# Shaping a nanobody against a thioesterase

The target is a thioesterase superfamily protein from Hoyosellaceae: MADTYKCQVEVRWGDSDMLGHVNNTKFIEYAQEARVRFIAENFGHAFTAGKAVVVRHLEADFERPLFTESGPVTVELEVLTIGTSSFTIRHRVFDNAGQRAGALTAVLVAFSTTSNSSRPLEPAEREGLEAYLVTEE

The starting binder is a nanobody: EVKLVESGGGLVQPGGSLRLSCAASGFTVSDFFMGWYRQTPGKQRDLVADISRSGSIKYGDSVKGRFTISRDNTKNTVYLQMNSLKPEDTAVYYCAAITPGLIMIAYWGQGTQVTVSS

Predicted complex (target, then binder):
């Protein structure tokens, strides 16, 4: 059974306009914060100097407004696919009442800064992703 | 050049305290995702504590309530205060910094040994 990774992210007053409406671009930042933490936690032992992970593609759906008082938000992450050098993460953003406010899908690529090119996922990186892989098994 | 230097490890009795330091150069600690991770021989590194660029903090379940992560921008240093240490906390502790944004690069220190004798 695949796990869902959950991360709480604070909503800052500076994320909102004067009426308390969170700027939609902040959904991308909330997803990014959760994604960095996920990668650090699940890749850390294999994620060494000369290696990077790059977002190649990002799609976002803004489904409900968020407000300053909607925080902390919960970002849920699941892995949709794992390729040789790429993987896809689905992010779902929930307000503090548990309502989904948005969803984001990112395609990420393992990258080598030494060769300046994509690289195969390391076995430990793949294992970390597989724990959260949503499959029809 | 991004560099992380851990210090403050050592031998301590159960119930004791240690404070680890991660001195950073080549970047400002508040601009990066910063974390402490630990590894015992033959095992993967586990999350101990992290602090995001926005200031959000997460602790590993086994250290919650006993350890505190903090950062000091004037010294460009991240700390891990470890209280009520247990033999299970024995490990090499690593500091990591991860770039924010679309390109995620991790930088690691060389680690500092913490040993809690039973």
């Amino acid at each position: 059974m695949a796990d869902t990774y959950k991360c709480q992210v604070e909503v800052r007053w500076g994320d909102s306009d004067m009426l308390g409406h969170v700027n939609n671009t902040k959904f991308i930042e909330y997803a990014q914060e959760a994604r960095v933490r996920f990668i650090a936690e699940n890749f850390g032992h294999a994620f060494t100097a000369g290696k990077a992970v790059v977002v190649r593609h990002l799609e976002a759906d803004f489904e409900r407004p968020l407000f300053t008082e909607s925080g902390p938000v919960t970002v849920e992450l699941e892995v949709l696919t794992i390729g040789t050098s790429s993987f896809t993460i689905r992010h779902r953003v929930f307000d503090n009442a548990g309502q989904r406010a948005g969803a984001l899908t990112a395609v990420l690529v393992a990258f080598s800064t030494t060769s300046n090119s994509s690289r195969p996922l390391e076995p430990a990186e793949r294992e970390g992703l597989e724990a959260y892989l949503v499959t029809e098994e | 050049e991004v560099k992380l230097v851990e210090s403050g490890g050592g031998l301590v009795q159960p119930g004791g305290s240690l404070r680890l330091s991660c001195a950073a150069s080549g970047f400002t600690v508040s601009d990066f995702f910063m974390g402490w991770y630990r590894q015992t021989p033959g095992k993967q590194r586990d999350l101990v504590a992290d602090i995001s660029r926005s200031g959000s903090i997460k602790y590993g379940d086994s250290v919650k309530g006993r350890f505190t992560i903090s950062r000091d921008n004037t010294k460009n240093t991240v700390y891990l205060q470890m209280n009520s240490l247990k033999p299970e906390d024995t490990a090499v502790y690593y500091c990591a910094a991860i770039t924010p944004g679309l390109i995620m690069i991790a930088y690691w220190g060389q680690g500092t040994q913490v040993t809690v004798s039973s």

Residues are numbered sequentially along each chain, not by an antibody scheme. All structures and binding effects here come from prediction, not measurement.

The site centres on a target helix, where hydrophobic V36, I39 and A40 lie beside charged E33, R37 and E41. The binder's CDR2 loop faces the charges. Its CDR3 covers the hydrophobic patch, reaches target F47 and pairs, backbone to backbone, with the target strand at V53 and V55.

Each design adds swaps to the incumbent, the best binder so far. They carry forward only if predicted binding improves.

## The strand edge and the charged helix

Verdict on M104V/I105Q? Prediction: neutral.

In CDR3, valine 104 trades target V36 for F47 and keeps its backbone hydrogen bond to V53. Glutamine 105 only grazes target A52, where isoleucine rested, suggesting that this contact contributes little.

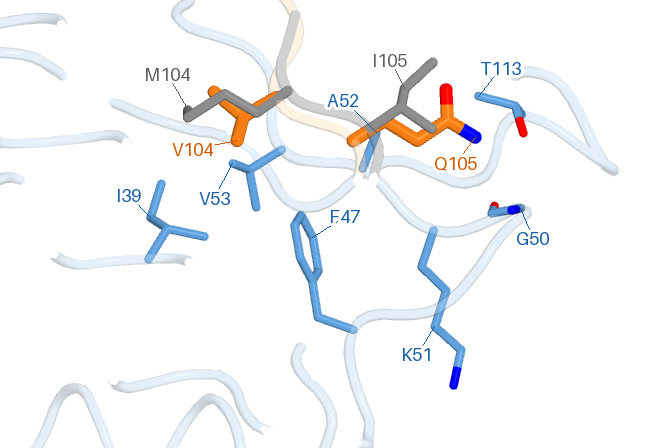
M104V/I105Q near target I39, F47, A52 and V53, with old side chains gray, new ones orange and target residues blue. These views use one predicted model apiece and draw its polar contacts as dashes; a bond that most other predictions lack is treated as absent in the text.

Does the S54Y/I105L variant bind less well than the incumbent? Prediction: no, about as well.

In CDR2, serine 54 hydrogen-bonds to target E33. Tyrosine bonds to E29 instead and lies against R12 and E33. Leucine 105 still touches target A52, while the framework loses contact with A40 and H45.

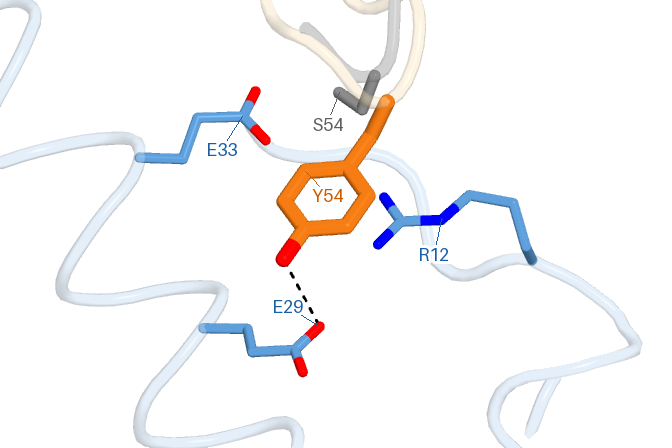
S54Y beside target R12, E29 and E33.

Does S52K/I57M disrupt association with the target? Prediction: yes, severely.

Lysine gives up serine 52's hydrogen bond to target E33 and puts a positive charge beside target R37. Binder S54 loses its E33 bond too. Position 57 hardly meets the target in either form, so the lysine is the likelier cause.

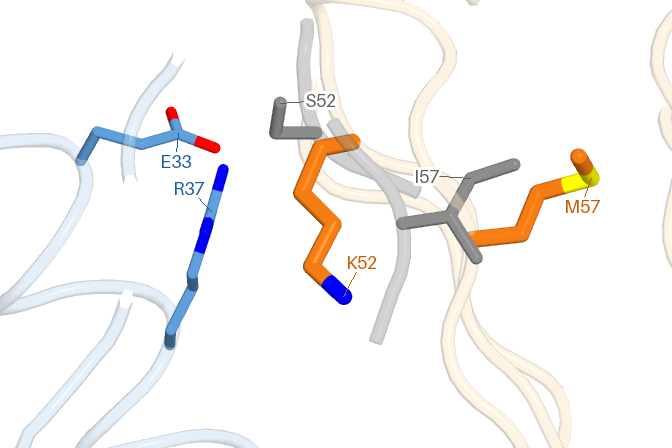
S52K/I57M with target E33 and R37.

Suppose F33L/L102D/M104L were present. Would this be a poorer binder? Prediction: no, about as good as before.

In CDR1, leucine 33 covers target V36 and R37 as phenylalanine did. Positions 102 and 104 keep their bonds to target V55 and V53. These use backbone atoms, which may explain why even aspartate is tolerated at 102.

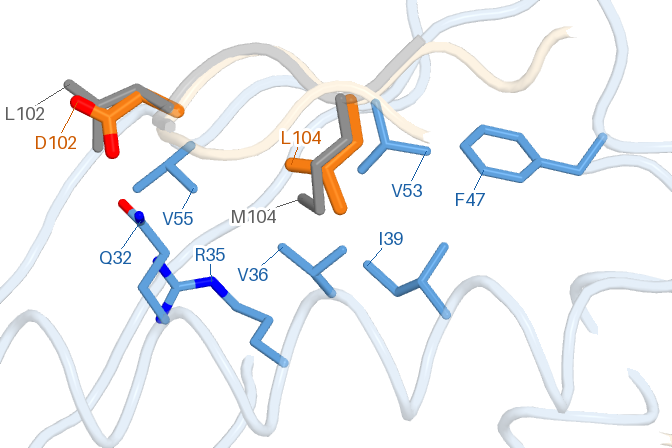
M104L and L102D near target V36, I39, V53 and V55.

Does M104I/A106P show enhanced affinity over the incumbent? Prediction: yes, enhanced.

Isoleucine 104 exchanges target I39 for F47 while holding V36 and V53. Proline 106 keeps alanine's contact with target F47 and adds T48. A closer hydrophobic fit or a stiffer loop could help, though neither swap is tested alone. Both enter the new incumbent.

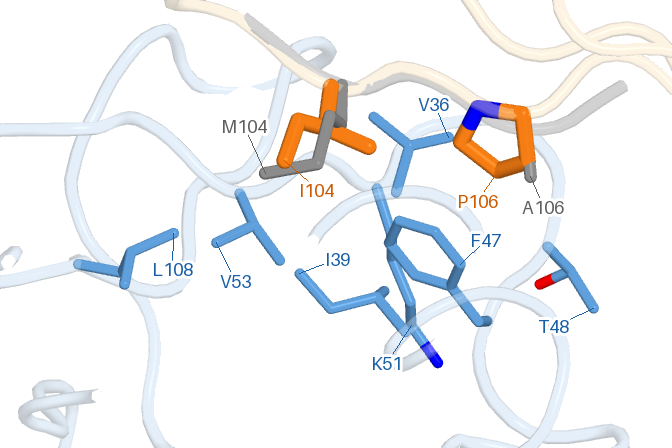
M104I/A106P near target V36, F47, T48 and V53.

## The polar network around target E33 and R37

Is binding preserved in S56L/L102S/P106K? Prediction: no, it is greatly reduced.

Leucine 56 reaches target Q8 and V9 but cannot make serine's hydrogen bonds to E33 and the E10 backbone. Serine 102 loses the pairing with target V55, and lysine 106 leaves F47 and T48. The whole binder shifts, so blame is hard to assign.

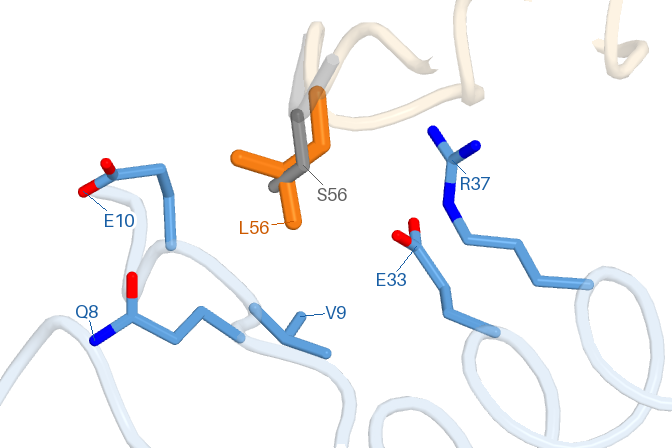
S56L among target Q8, V9, E10, E33 and R37.

Verdict on S52V/S54R/I104L? Prediction: neutral.

Arginine 54 gains salt bridges to target D15 and E29 but approaches the positive R12 and K26. Valine 52 and binder S56 lack the earlier hydrogen bonds to target E33, and leucine 104 trades F47 for I39. Gains and losses plausibly cancel.

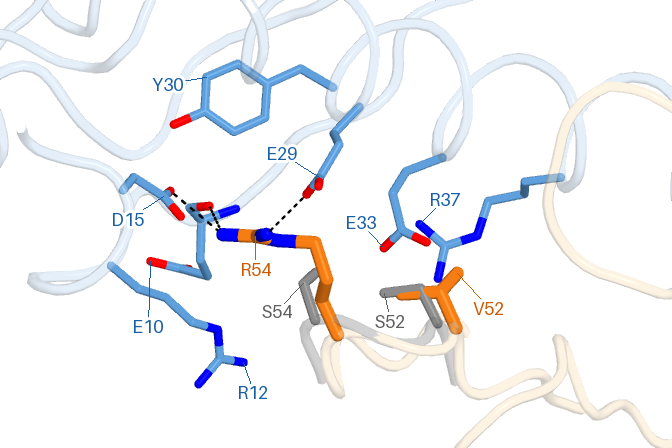
S54R and S52V near target R12, D15, E29 and E33.

Does S56A/I103Y bind less well than the incumbent? Prediction: yes, less well.

Alanine 56 lacks the hydroxyl that bonded to target E10 and E33. Tyrosine 103 stays on target V54 and adds F111. The missing hydroxyl is a reasonable suspect, although the bulkier tyrosine cannot be cleared.

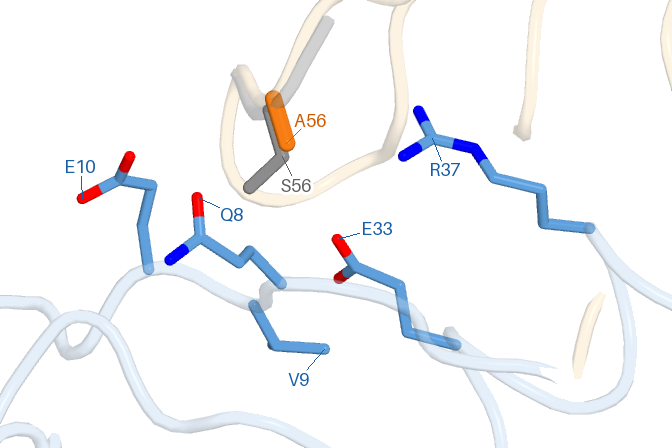
S56A beside target E10, E33 and R37.

Does S54Y/L102H disrupt association? Prediction: no, it is essentially unaffected.

Tyrosine 54 again exchanges a hydrogen bond to target E33 for one to E29. Histidine 102 holds target V55 as leucine did, another hint that the backbone matters most there.

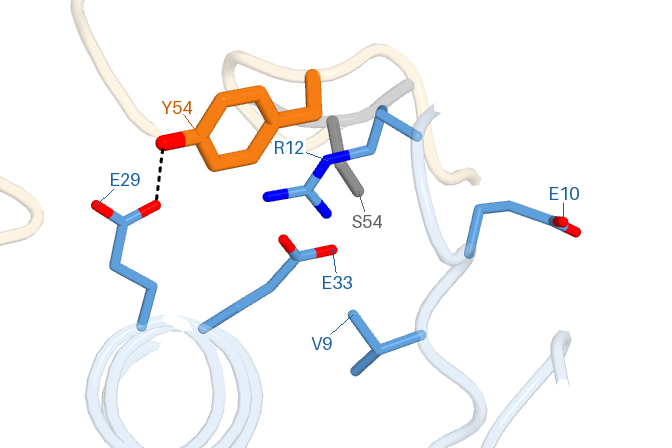
S54Y near target R12, E29 and E33.

Suppose D50Q/S56H were present. Would binding be poorer? Prediction: yes, far poorer.

Glutamine 50 gives up aspartate's salt bridge to target R37 and hydrogen-bonds to E41. Histidine 56 settles against R37, losing serine's bonds to target E10 and E33. Disturbing both sets of polar contacts may be more than CDR2 can absorb.

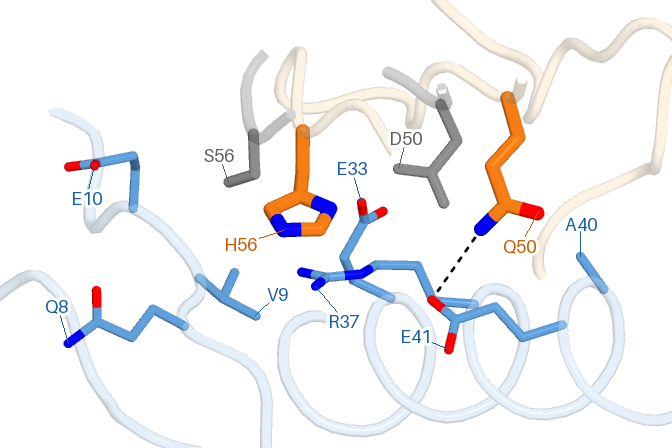
D50Q/S56H around target E10, E33, R37 and E41.

## The helix face and its flanking loops

Does F33L/P100V show enhanced affinity over the incumbent? Prediction: yes, enhanced.

In CDR3, proline 100 only brushed target Q32, whereas valine sits against both Q32 and V36. Leucine 33 retains phenylalanine's partners, target V36 and R37. Fuller coverage of the helix may explain the gain, which comes even though binder S56 loses its bonds to target E10 and E33. Both swaps join the incumbent.

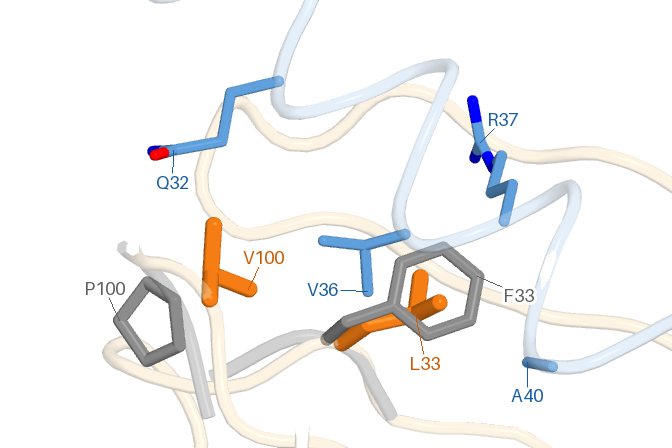
F33L/P100V with target Q32, V36, R37 and A40.

Is binding preserved in S52E/S54W? Prediction: yes, essentially preserved.

Glutamate 52 loses serine's hydrogen bond and sits near the like-charged target E33, but also lies against the positive R37. Tryptophan 54 keeps target R12 and adds E33. Position 52 appears to accept a negative charge more readily than a positive one.

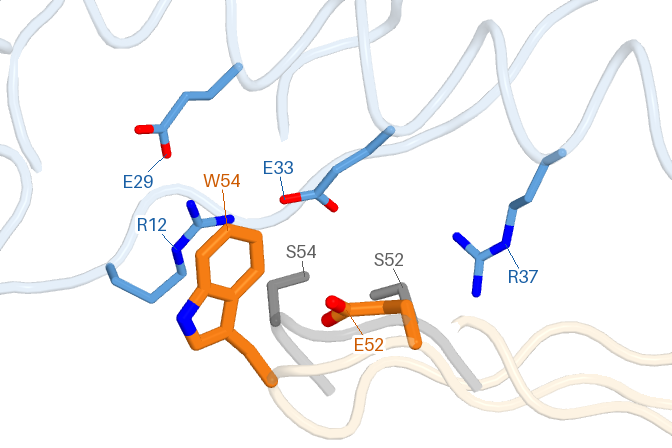
S52E/S54W near target R12, E29, E33 and R37.

Verdict on L33I/P106R? Prediction: detrimental.

Where proline simply rested on target F47 and T48, arginine 106 hydrogen-bonds to the backbone of A40, G44 and F47. However, binder W108 loses its own bond to F47, and isoleucine 33 keeps target V36 but loses R37. Extra hydrogen bonds need not repay what they displace.

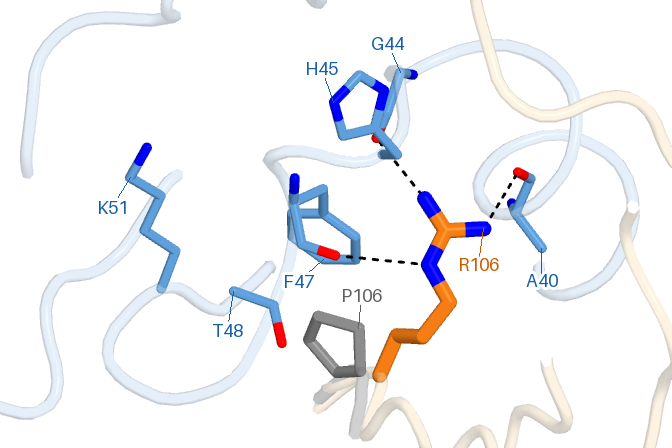
P106R beside target A40, G44, F47 and T48.

Does D50Y/S54R/I98L bind less well than the incumbent? Prediction: no, it binds better.

Aspartate 50 paired with target R37 but sat near the negative E41. Tyrosine gives up that salt bridge, spreads across R37, A40 and E41, and hydrogen-bonds to E41. Arginine 54 reaches beyond serine's contact with target R12 to form salt bridges with D15 and E29. Leucine 98 stays on target V36 and A40.

S54R has already appeared in a neutral design, so the tyrosine is a tempting explanation, but the swaps may work together. All three join the incumbent.

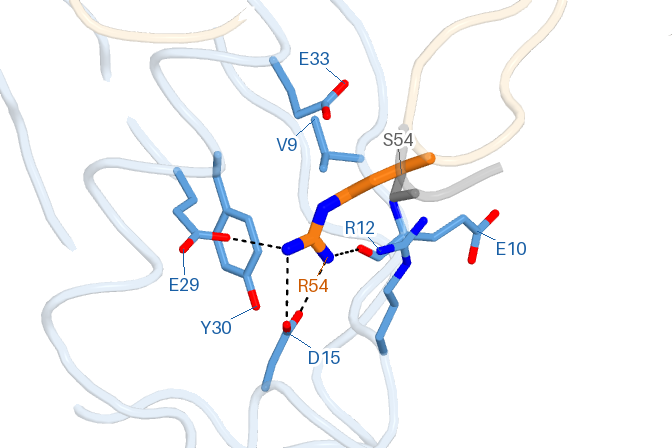
S54R among target E10, R12, D15, E29, Y30 and E33.

Does R53E/G101L disrupt association? Prediction: yes, it is weakened.

In CDR2, arginine 53 forms salt bridges with target E29 and E33. Glutamate gains one with R12 but loses both of those and faces E33 with a like charge. Position 101 only skims the target either way, which points to the charge reversal.

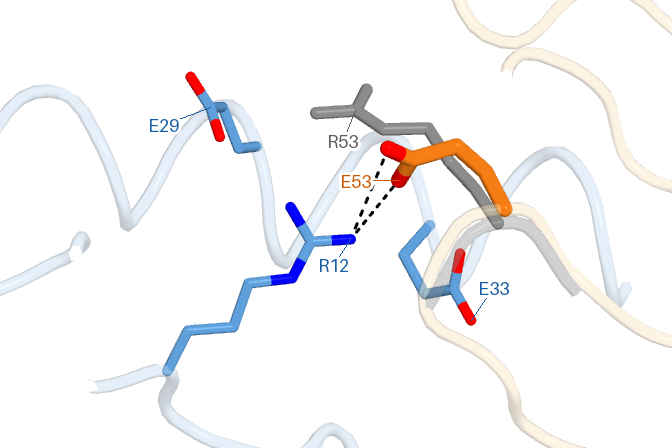
R53E with target R12, E29 and E33.

Suppose V100I/I104V were present. Would this be a poorer binder? Prediction: no, about as good as before.

Isoleucine 100 covers target Q32 and V36 as valine did. The smaller valine 104 lets go of target R35 and V36 but keeps I39, F47 and V53. Both positions seem to tolerate small changes in size, and the incumbent stays.

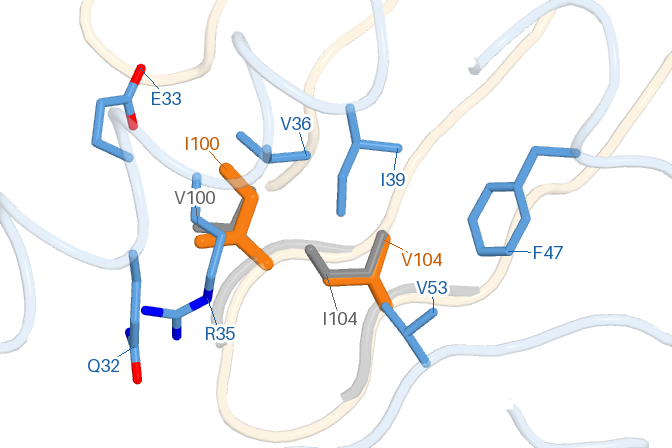
V100I/I104V near target Q32, V36, I39, F47 and V53.

## The whole interface

The best design carries F33L/D50Y/S54R/I98L/P100V/M104I/A106P. It is predicted to bind far better than the start, with a confidently modelled interface.

Its sequence is: EVKLVESGGGLVQPGGSLRLSCAASGFTVSDFLMGWYRQTPGKQRDLVAYISRRGSIKYGDSVKGRFTISRDNTKNTVYLQMNSLKPEDTAVYYCAALTVGLIIIPYWGQGTQVTVSS

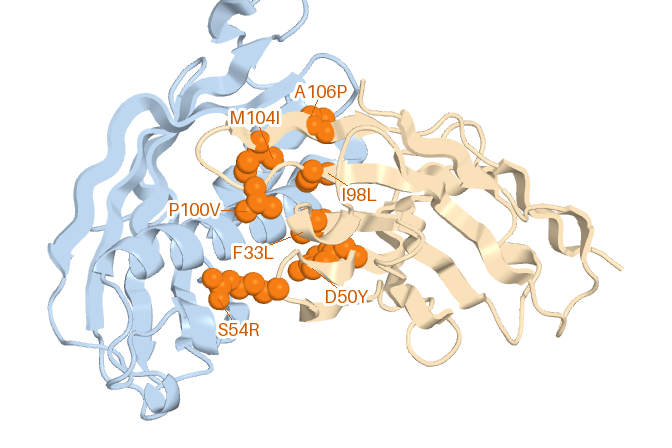
The final complex, with the target pale blue, the binder pale orange and side chains that differ from the start as orange spheres.

What does this target want? Because the swaps come in groups, preferences at single positions are inferences.

The predictions favor aliphatic side chains at binder positions 33, 98, 100 and 104, surrounding target V36. Binder 102 and 104 should keep their backbone pairing with target V55 and V53, which several side chains allow. Beside target F47, the favored arrangement is proline at binder 106, with W108 bonded to the target backbone.

In CDR2, the predictions favor tyrosine at 50, spanning target R37 to E41, and arginine at 53, facing target E29 and E33. Binder 54 is permissive, though arginine there reaches target D15 and E29. Serine is the safest choice at binder 56: every design replacing it fares worse, although its hydrogen bonds alone do not explain why.

The changes to avoid, on these predictions, are lysine at binder 52 next to target R37, an acid at binder 53, and long, positive side chains at binder 106.